Interface substitutions in a minibinder designed against a POTRA domain-containing protein

The target is a POTRA domain-containing protein from Tenacibaculum sp. SG-28.

Target sequence: MRLFKNIGITTLLFLISSLLSAQEYNLKLSAKDNLDRQVLKSITHKNKFKTETALLLEFEKIEAILKRKGYFNYQYTTTKNRNTFTYKFTLQKKQT

Starting binder sequence: DILYELSVKKGGSREEIDREGIPKLDLEKGIVTVKDGDKDYRIELSDEMIEQAKKHKEFTLSVRRKGDNLVLTFTFPDDPDLSVSTNVNVANQ

Co-folded model of the target and the binder:
């Protein structure tokens, strides 16, 4: 008798957990300086991901692109709020 | 991996300072002084870090070294889904 009630509750909790795991992760880039924003806009990137790991891999690609453009000494602040990661950049151009 | 960890609480009219005094946090100026051996690093907090620190009753400051960078992170016990960090290159200091 009680085993069937527990199975029902467990199934409901499992269904709720499945819905929560479908949430997307969001990547945002920003900068205070207008020229820095223009550079960031020139970088094509994904902004929605199924996992945090996929978001972090995309951010690594963004960093690689910045370095190829000659920005080796950039700084950034990361704000993580639940599934949203916001990277606010200060770019410093380095001559090659 | 973690050089320093410091809990900061808002009480009455002031914020509490770390007990050992090794990292010095000045939230009004937005500056953290970090000692690493014989060197003192003066690190500016971002506006976002300062804003979030002021909004919360307490936060934890952690400082870790990653290669040539220091990474300063605020986490918030009353808002565990939020963290704010800044990466600062210190190789030339």
């Amino acid at each position: 008798m009680r085993l069937f009630k527990n199975i029902g509750i467990t199934t409901l909790l499992f269904l709720i957990s499945s819905l929560l795991s479908a949430q997307e992760y969001n990547l945002k880039l920003s900068a205070k300086d207008n020229l820095d924003r223009q550079v960031l806009k020139s970088i094509t990137h994904k902004n929605k991901f199924k996992t945090e790991t996929a978001l972090l891999l995309e951010f690594e690609k963004i960093e690689a692109i910045l370095k190829r453009k000659g920005y080796f000494n950039y700084q950034y602040t990361t704000t993580k709020n639940r599934n949203t990661f916001t990277y606010k950049f200060t770019l410093q151009k380095k001559q090659t | 991996d973690i050089l320093y960890e410091l809990s900061v609480k808002k009480g009455g009219s002031r914020e509490e300072i770390d007990r050992e005094g090794i990292p010095k946090l000045d939230l009004e100026k937005g500056i953290v002084t970090v000692k690493d051996g014989d060197k003192d690093y003066r690190i500016e907090l971002s506006d976002e870090m300062i804003e979030q620190a002021k909004k919360h009753k307490e936060f934890t400051l952690s400082v870790r070294r990653k290669g040539d960078n220091l990474v300063l992170t605020f986490t918030f016990p009353d808002d565990p889904d939020l963290s704010v960090s800044t990466n600062v290159n210190v190789a030339n200091q």

Every structure and outcome described here reflects how a structure prediction model sees the interface, and none is a laboratory measurement.

Val84Tyr/Thr86His is predicted to bind far worse than the starting binder, which remains the working design. The original residues lie in binder strand 6 and lightly touch the target strand between Tyr76 and Thr79. The variant has no reliable placement on the target, possibly because two rings on the same face of the strand are too bulky.

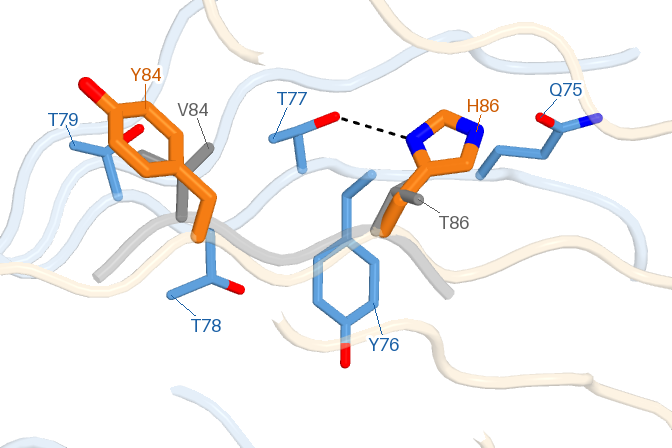
Binder substitutions Val84Tyr/Thr86His are shown with old side chains in gray, new ones in orange and target Gln75 through Thr79 in blue. Throughout, dashed lines are the polar contacts of just the one model drawn; the text goes by what most predictions agree on, which may be fewer bonds.

With Asp1Gly/Glu48Thr/Asn87Ser, predicted affinity increases, and this variant becomes the working design. In binder helix 1, Glu48 only grazes target Thr79, whereas Thr48 rests against target Thr77, a small, uncharged partner that may suit threonine better. Binder Ser87 loses the backbone hydrogen bond and packing that Asn87 has with target Tyr76, and binder position 1 makes no consistent contact. Thr48 is thus a plausible contributor, although its effect is not isolated.

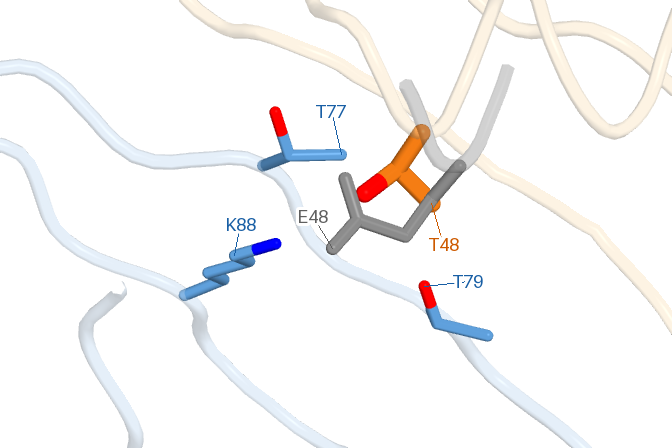
Binder Glu48Thr is shown with target Thr77, Thr79 and Lys88.

Asp81Leu/Ser85Lys is a poorer predicted binder than the working design. Binder positions 81, in a loop, and 85, in strand 6, keep their backbone hydrogen bonds to target Arg82 and Thr78, respectively. Leucine still lies against the arginine but cannot form the aspartate's salt bridge. That loss may outweigh new packing between binder Val84 and target Thr79.

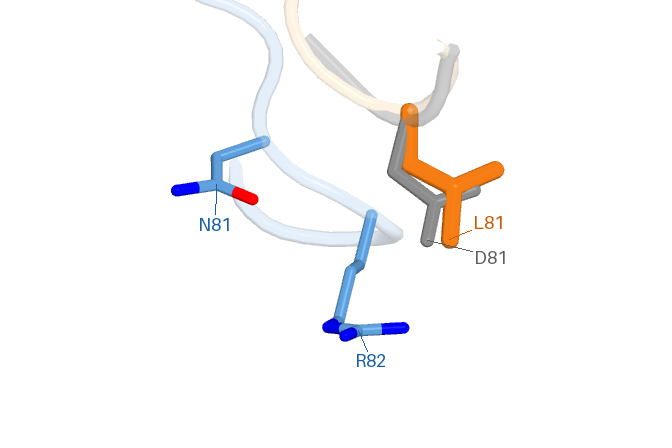
Binder Asp81Leu appears beside target Asn81 and Arg82.

Glu28Lys/Thr48Glu/Leu61Phe is predicted to bind much more weakly. Restoring glutamate at binder position 48 replaces the packing against target Thr77 with glancing contacts to Thr77 and Thr79, consistent with a preference for threonine. Binder positions 28, in a loop, and 61, in strand 4, have no lasting target contact before or after, but could act through the fold.

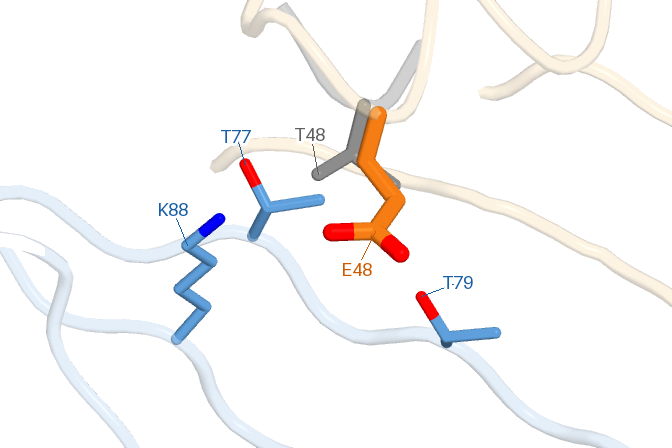
Binder Thr48Glu is drawn with target Thr77, Thr79 and Lys88.

For Asp81Glu/Ser83Asn, predicted affinity decreases sharply. Both binder positions retain their backbone hydrogen bonds, 81 to target Arg82 and 83, in strand 6, to target Lys80. The salt bridge to Arg82 disappears even though glutamate preserves the negative charge, which suggests that side-chain length matters too. Binder Asn83 may share responsibility for the decline.

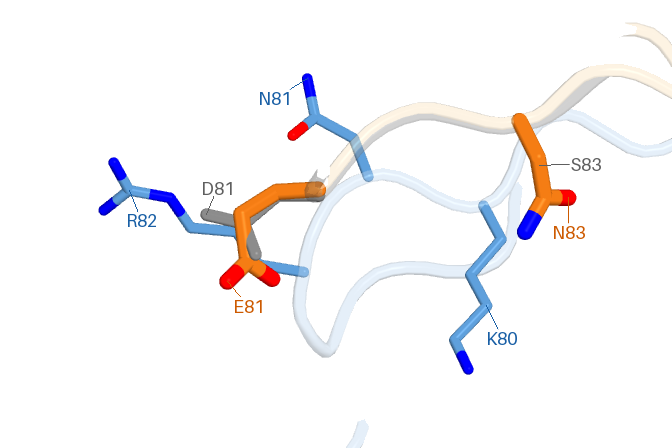
Binder Asp81Glu/Ser83Asn is shown with target Lys80, Asn81 and Arg82.

Leu82Phe/Ser83Met is predicted to bind worse. In strand 6, binder Phe82 adds packing with target Thr79 to the existing contact with Asn81, and binder Met83 lies against target Lys80 while keeping its backbone bond. Binder Ser87 also gains a backbone bond to target Tyr76. However, binder Thr48 loses its packing with target Thr77, so the larger strand residues may make their contacts at the helix's expense.

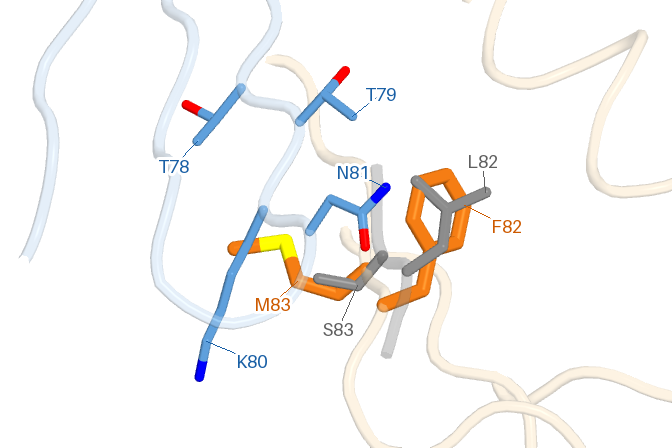
Binder Leu82Phe/Ser83Met appears with target Thr78 through Asn81.

Asp81Tyr/Val84Lys/Thr86Val is a far poorer predicted binder. In the working design, binder Asp81 forms a salt bridge with target Arg82, binder Val84 skims the target strand, and binder Thr86 hydrogen bonds to the backbone of target Tyr76. Tyrosine removes the charge and valine the hydroxyl. Either could matter, but the variant's position is too uncertain to assign new contacts.

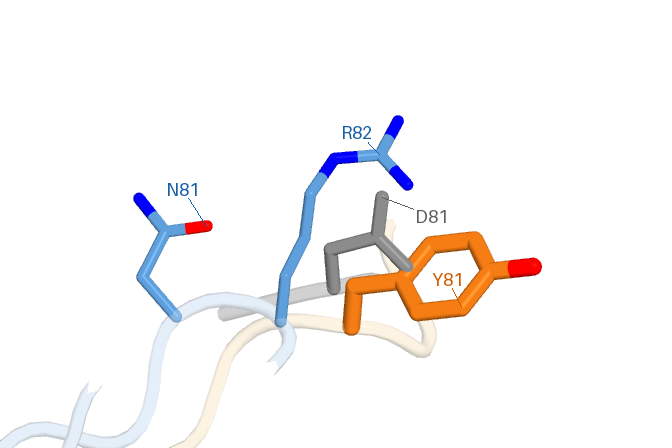
Binder Asp81Tyr is drawn beside target Asn81 and Arg82.

With Asp81Trp/Val84Ser/Ser85Tyr, predicted affinity decreases greatly, and no dependable binding arrangement emerges. Tryptophan cannot supply the salt bridge to target Arg82. The other substitutions may unsettle strand 6 where binder Ser85 pairs with the backbone of target Thr78, though the effects cannot be separated.

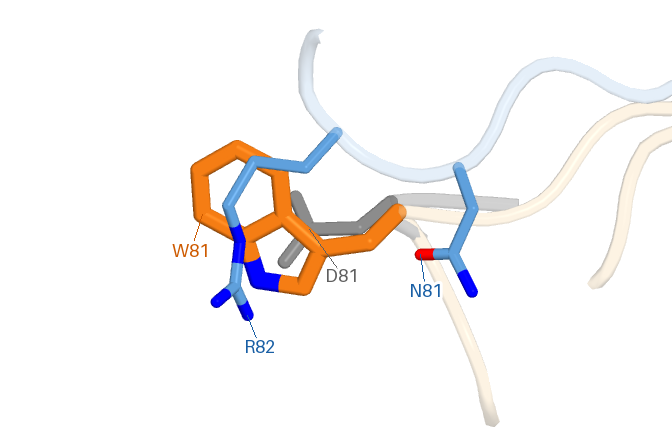
Binder Asp81Trp is shown with target Asn81 and Arg82, with the variant superimposed on the earlier design's pose.

Asp81Ala/Ser83Phe/Val84Ala is predicted to bind far more weakly. It removes the carboxylate facing target Arg82, puts a ring opposite target Lys80 and trims the valine near target Thr77 through Thr79. Alanine also favors strand structure less than valine does. These explanations remain tentative because the variant cannot be placed with confidence.

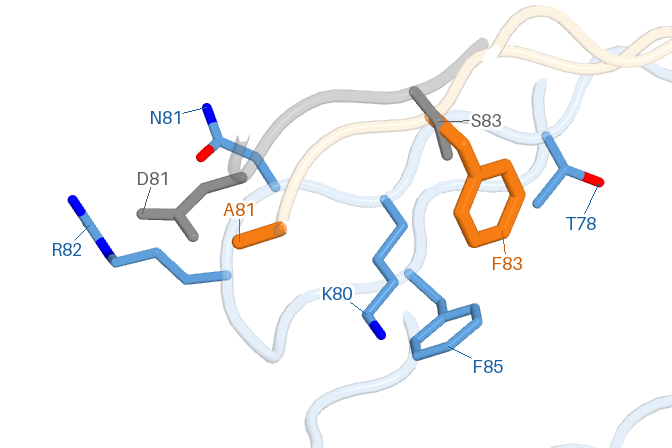
Binder Asp81Ala/Ser83Phe appears with target Thr78, Lys80, Asn81, Arg82 and Phe85.

Thr48Tyr/Ser83Tyr/Val84Tyr is a much poorer predicted binder, with no well-defined position on the target. The original binder residues are small and lie along target Thr77 through Lys80. Three tyrosines may crowd the approach of helix 1 and strand 6 to this segment.

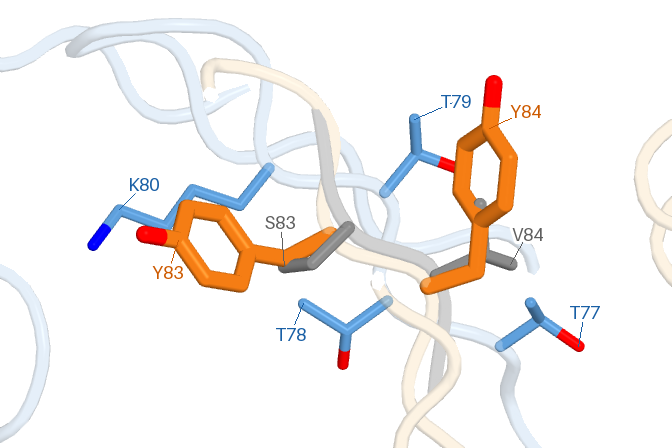
Binder Ser83Tyr/Val84Tyr is shown with target Thr77 through Lys80, with the variant overlaid on the earlier design's pose.

For Ser46Pro/Asp78Glu, predicted affinity decreases. Both substitutions are in binder loops. Ser46 hydrogen bonds to and rests against target Thr77, whereas proline, which has no hydroxyl or backbone NH, only brushes it. Binder position 78 has no consistent target contact in either form, so the lost bond is the likelier cause, despite added packing between binder Val84 and target Thr79.

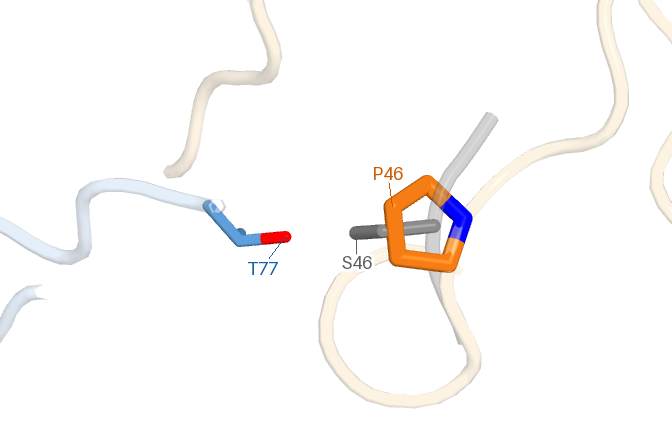
Binder Ser46Pro is drawn with target Thr77.

Thr75Ile/Thr86Leu is predicted to bind much more tightly and becomes the working design. Binder Leu86 gives up threonine's hydrogen bond to the target Tyr76 backbone and only lightly touches target Gln75 through Thr77. Its neighbor Ser87 gains a backbone hydrogen bond with Tyr76, extending the strand pairing. Binder position 75, in strand 5, has no lasting target contact before or after. The two hydrophobic residues may stabilize the binder's own sheet, but the contacts alone do not explain so large a gain.

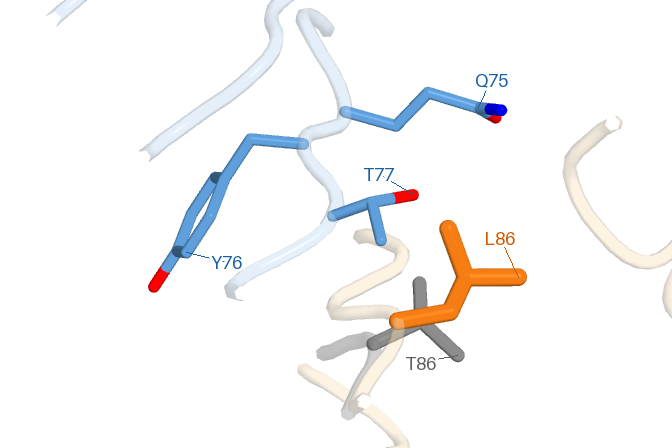
Binder Thr86Leu appears with target Gln75, Tyr76 and Thr77.

Ser46Glu/Leu82Met/Ser87Pro is predicted to bind worse than the new working design. Binder Pro87 stays against target Tyr76 but loses the backbone bond, consistent with its missing NH. Binder Glu46 trades the hydrogen bond to target Thr77 for packing there and a salt bridge to target Lys88, while binder Thr48 exchanges its Thr77 packing for a hydrogen bond to that lysine. Binder Met82, like leucine, makes only marginal contact. The new interactions apparently do not compensate for those lost.

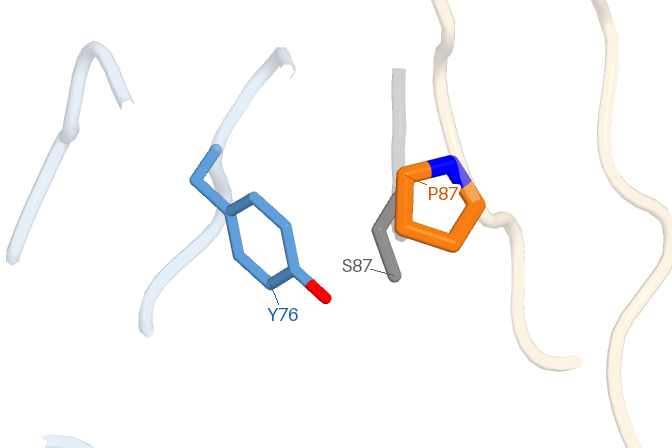
Binder Ser87Pro is shown beside target Tyr76.

With Ser46Lys/Thr48Ser, predicted affinity decreases steeply. Binder Lys46 lies against target Thr77 but hydrogen bonds to target Gln75 instead. Binder Ser48, lacking threonine's methyl group, no longer holds a target contact. Although binder Leu86 gains packing with Thr77, the result suggests that the original serine and threonine suit this site better.

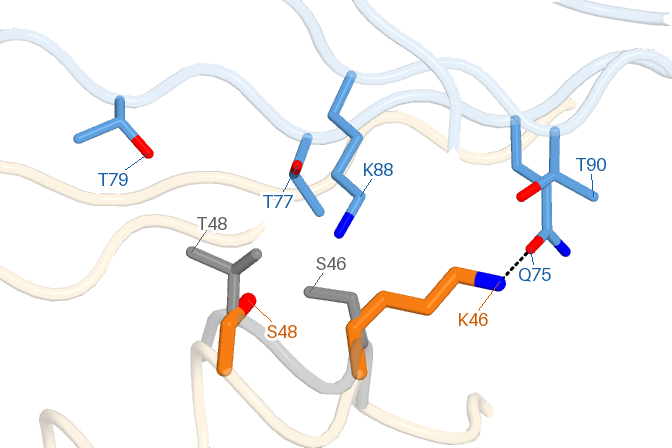
Binder Ser46Lys/Thr48Ser is drawn with target Gln75, Thr77, Thr79, Lys88 and Thr90.

Thr48Ser/Ser83Glu/Ser85Pro is predicted to bind far worse and yields no trustworthy complex. In the working design, binder Ser83 and Ser85 pair with the backbones of target Lys80 and Thr78. Proline probably interrupts this pairing at its center, and shortening binder Thr48 may also cost its packing with target Thr77.

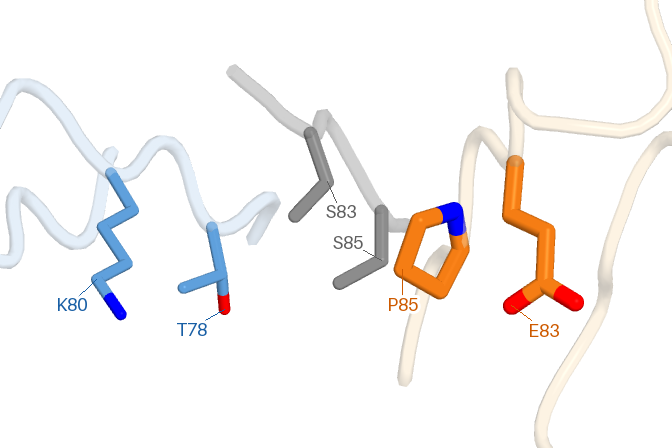
Binder Ser83Glu/Ser85Pro appears with target Thr78 and Lys80.

Met49Lys/Leu82Ile is a poorer predicted binder. In helix 1, binder Met49 only grazes target Thr77, whereas Lys49 hydrogen bonds to and lies against target Gln75. The binder adopts a different pose, and the light contacts of its position 82 move from target Thr79 through Asn81 to Thr77 through Thr79. The new bond thus seems to belong to a less favorable overall arrangement.

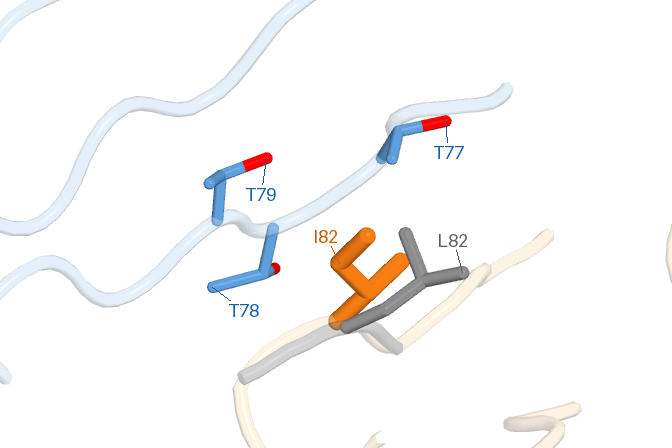
Binder Leu82Ile is shown with target Thr77 through Thr79, with the old binder superimposed on the new pose.

Asp47Tyr/Ser83Glu/Val84Leu is predicted to bind much more weakly. In helix 1, binder Tyr47 loses aspartate's salt bridge to target Lys32 and finds no replacement. The binder shifts, so that its Glu83 pairs with target Thr78 instead of Lys80, its Leu84 rests against target Thr77, and its Lys66 forms a salt bridge with target Glu63. Binder Ser46 and Thr48 lose their hydrogen bond and packing with Thr77. The original salt bridge may help set the strand register, although either strand substitution could also drive the shift.

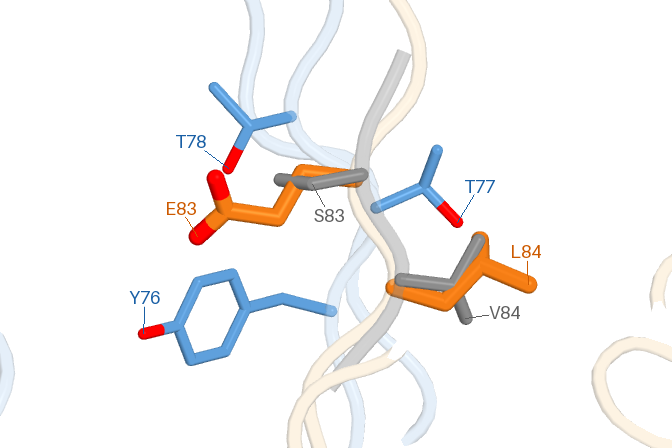
Binder Ser83Glu/Val84Leu is drawn with target Tyr76 through Thr78, with the old binder overlaid on the new pose.

Thr33Asp/Ser87Asn leaves predicted affinity about the same and is not carried forward. Binder Asn87 keeps the backbone bond and packing with target Tyr76 and adds another hydrogen bond to it, while binder position 33, in strand 2, has no consistent contact either way. Serine and asparagine both appear acceptable at position 87.

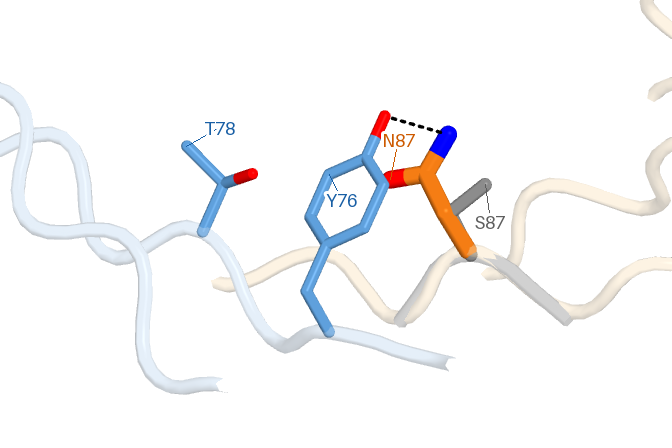
Binder Ser87Asn appears with target Tyr76 and Thr78.

The best design overall carries Asp1Gly/Glu48Thr/Thr75Ile/Thr86Leu/Asn87Ser. It is predicted to bind far better than the starting binder, and its interface is modelled with confidence.

Final binder sequence: GILYELSVKKGGSREEIDREGIPKLDLEKGIVTVKDGDKDYRIELSDTMIEQAKKHKEFTLSVRRKGDNLVLTFIFPDDPDLSVSLSVNVANQ

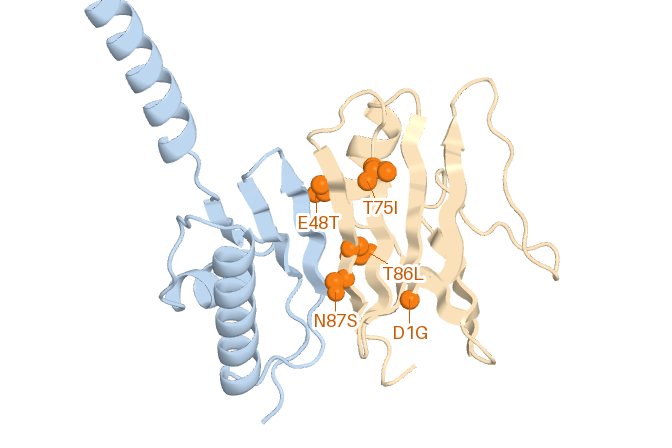
The final complex is shown with the target in pale blue, the binder in pale orange and side chains that differ from the start as orange spheres.

The predictions favor a binder that pairs its backbone with this target's strand and adjoining loop. Binder positions 81, 83, 85 and 87 bond to target Arg82, Lys80, Thr78 and Tyr76, respectively, and binder Val88 rests against target Gln75. The favored binder strand has small side chains at its center, Ser83, Val84 and Ser85, with serine or asparagine at 87. Hydrophobic Ile75 and Leu86 are favored together, despite little direct target contact. Around the pairing, the predictions favor aspartates at binder positions 81 and 47, facing target Arg82 and Lys32, and the small hydroxyl-bearing Ser46 and Thr48 against target Thr77.

The predictions disfavor replacing those aspartates, disturbing the contacts with target Thr77, putting proline at binder position 46, 85 or 87, and adding bulk at binder positions 82 through 85. Additional contacts tend not to help when they displace existing ones or move the binder. Because every variant combines substitutions, these preferences for individual positions remain inferences.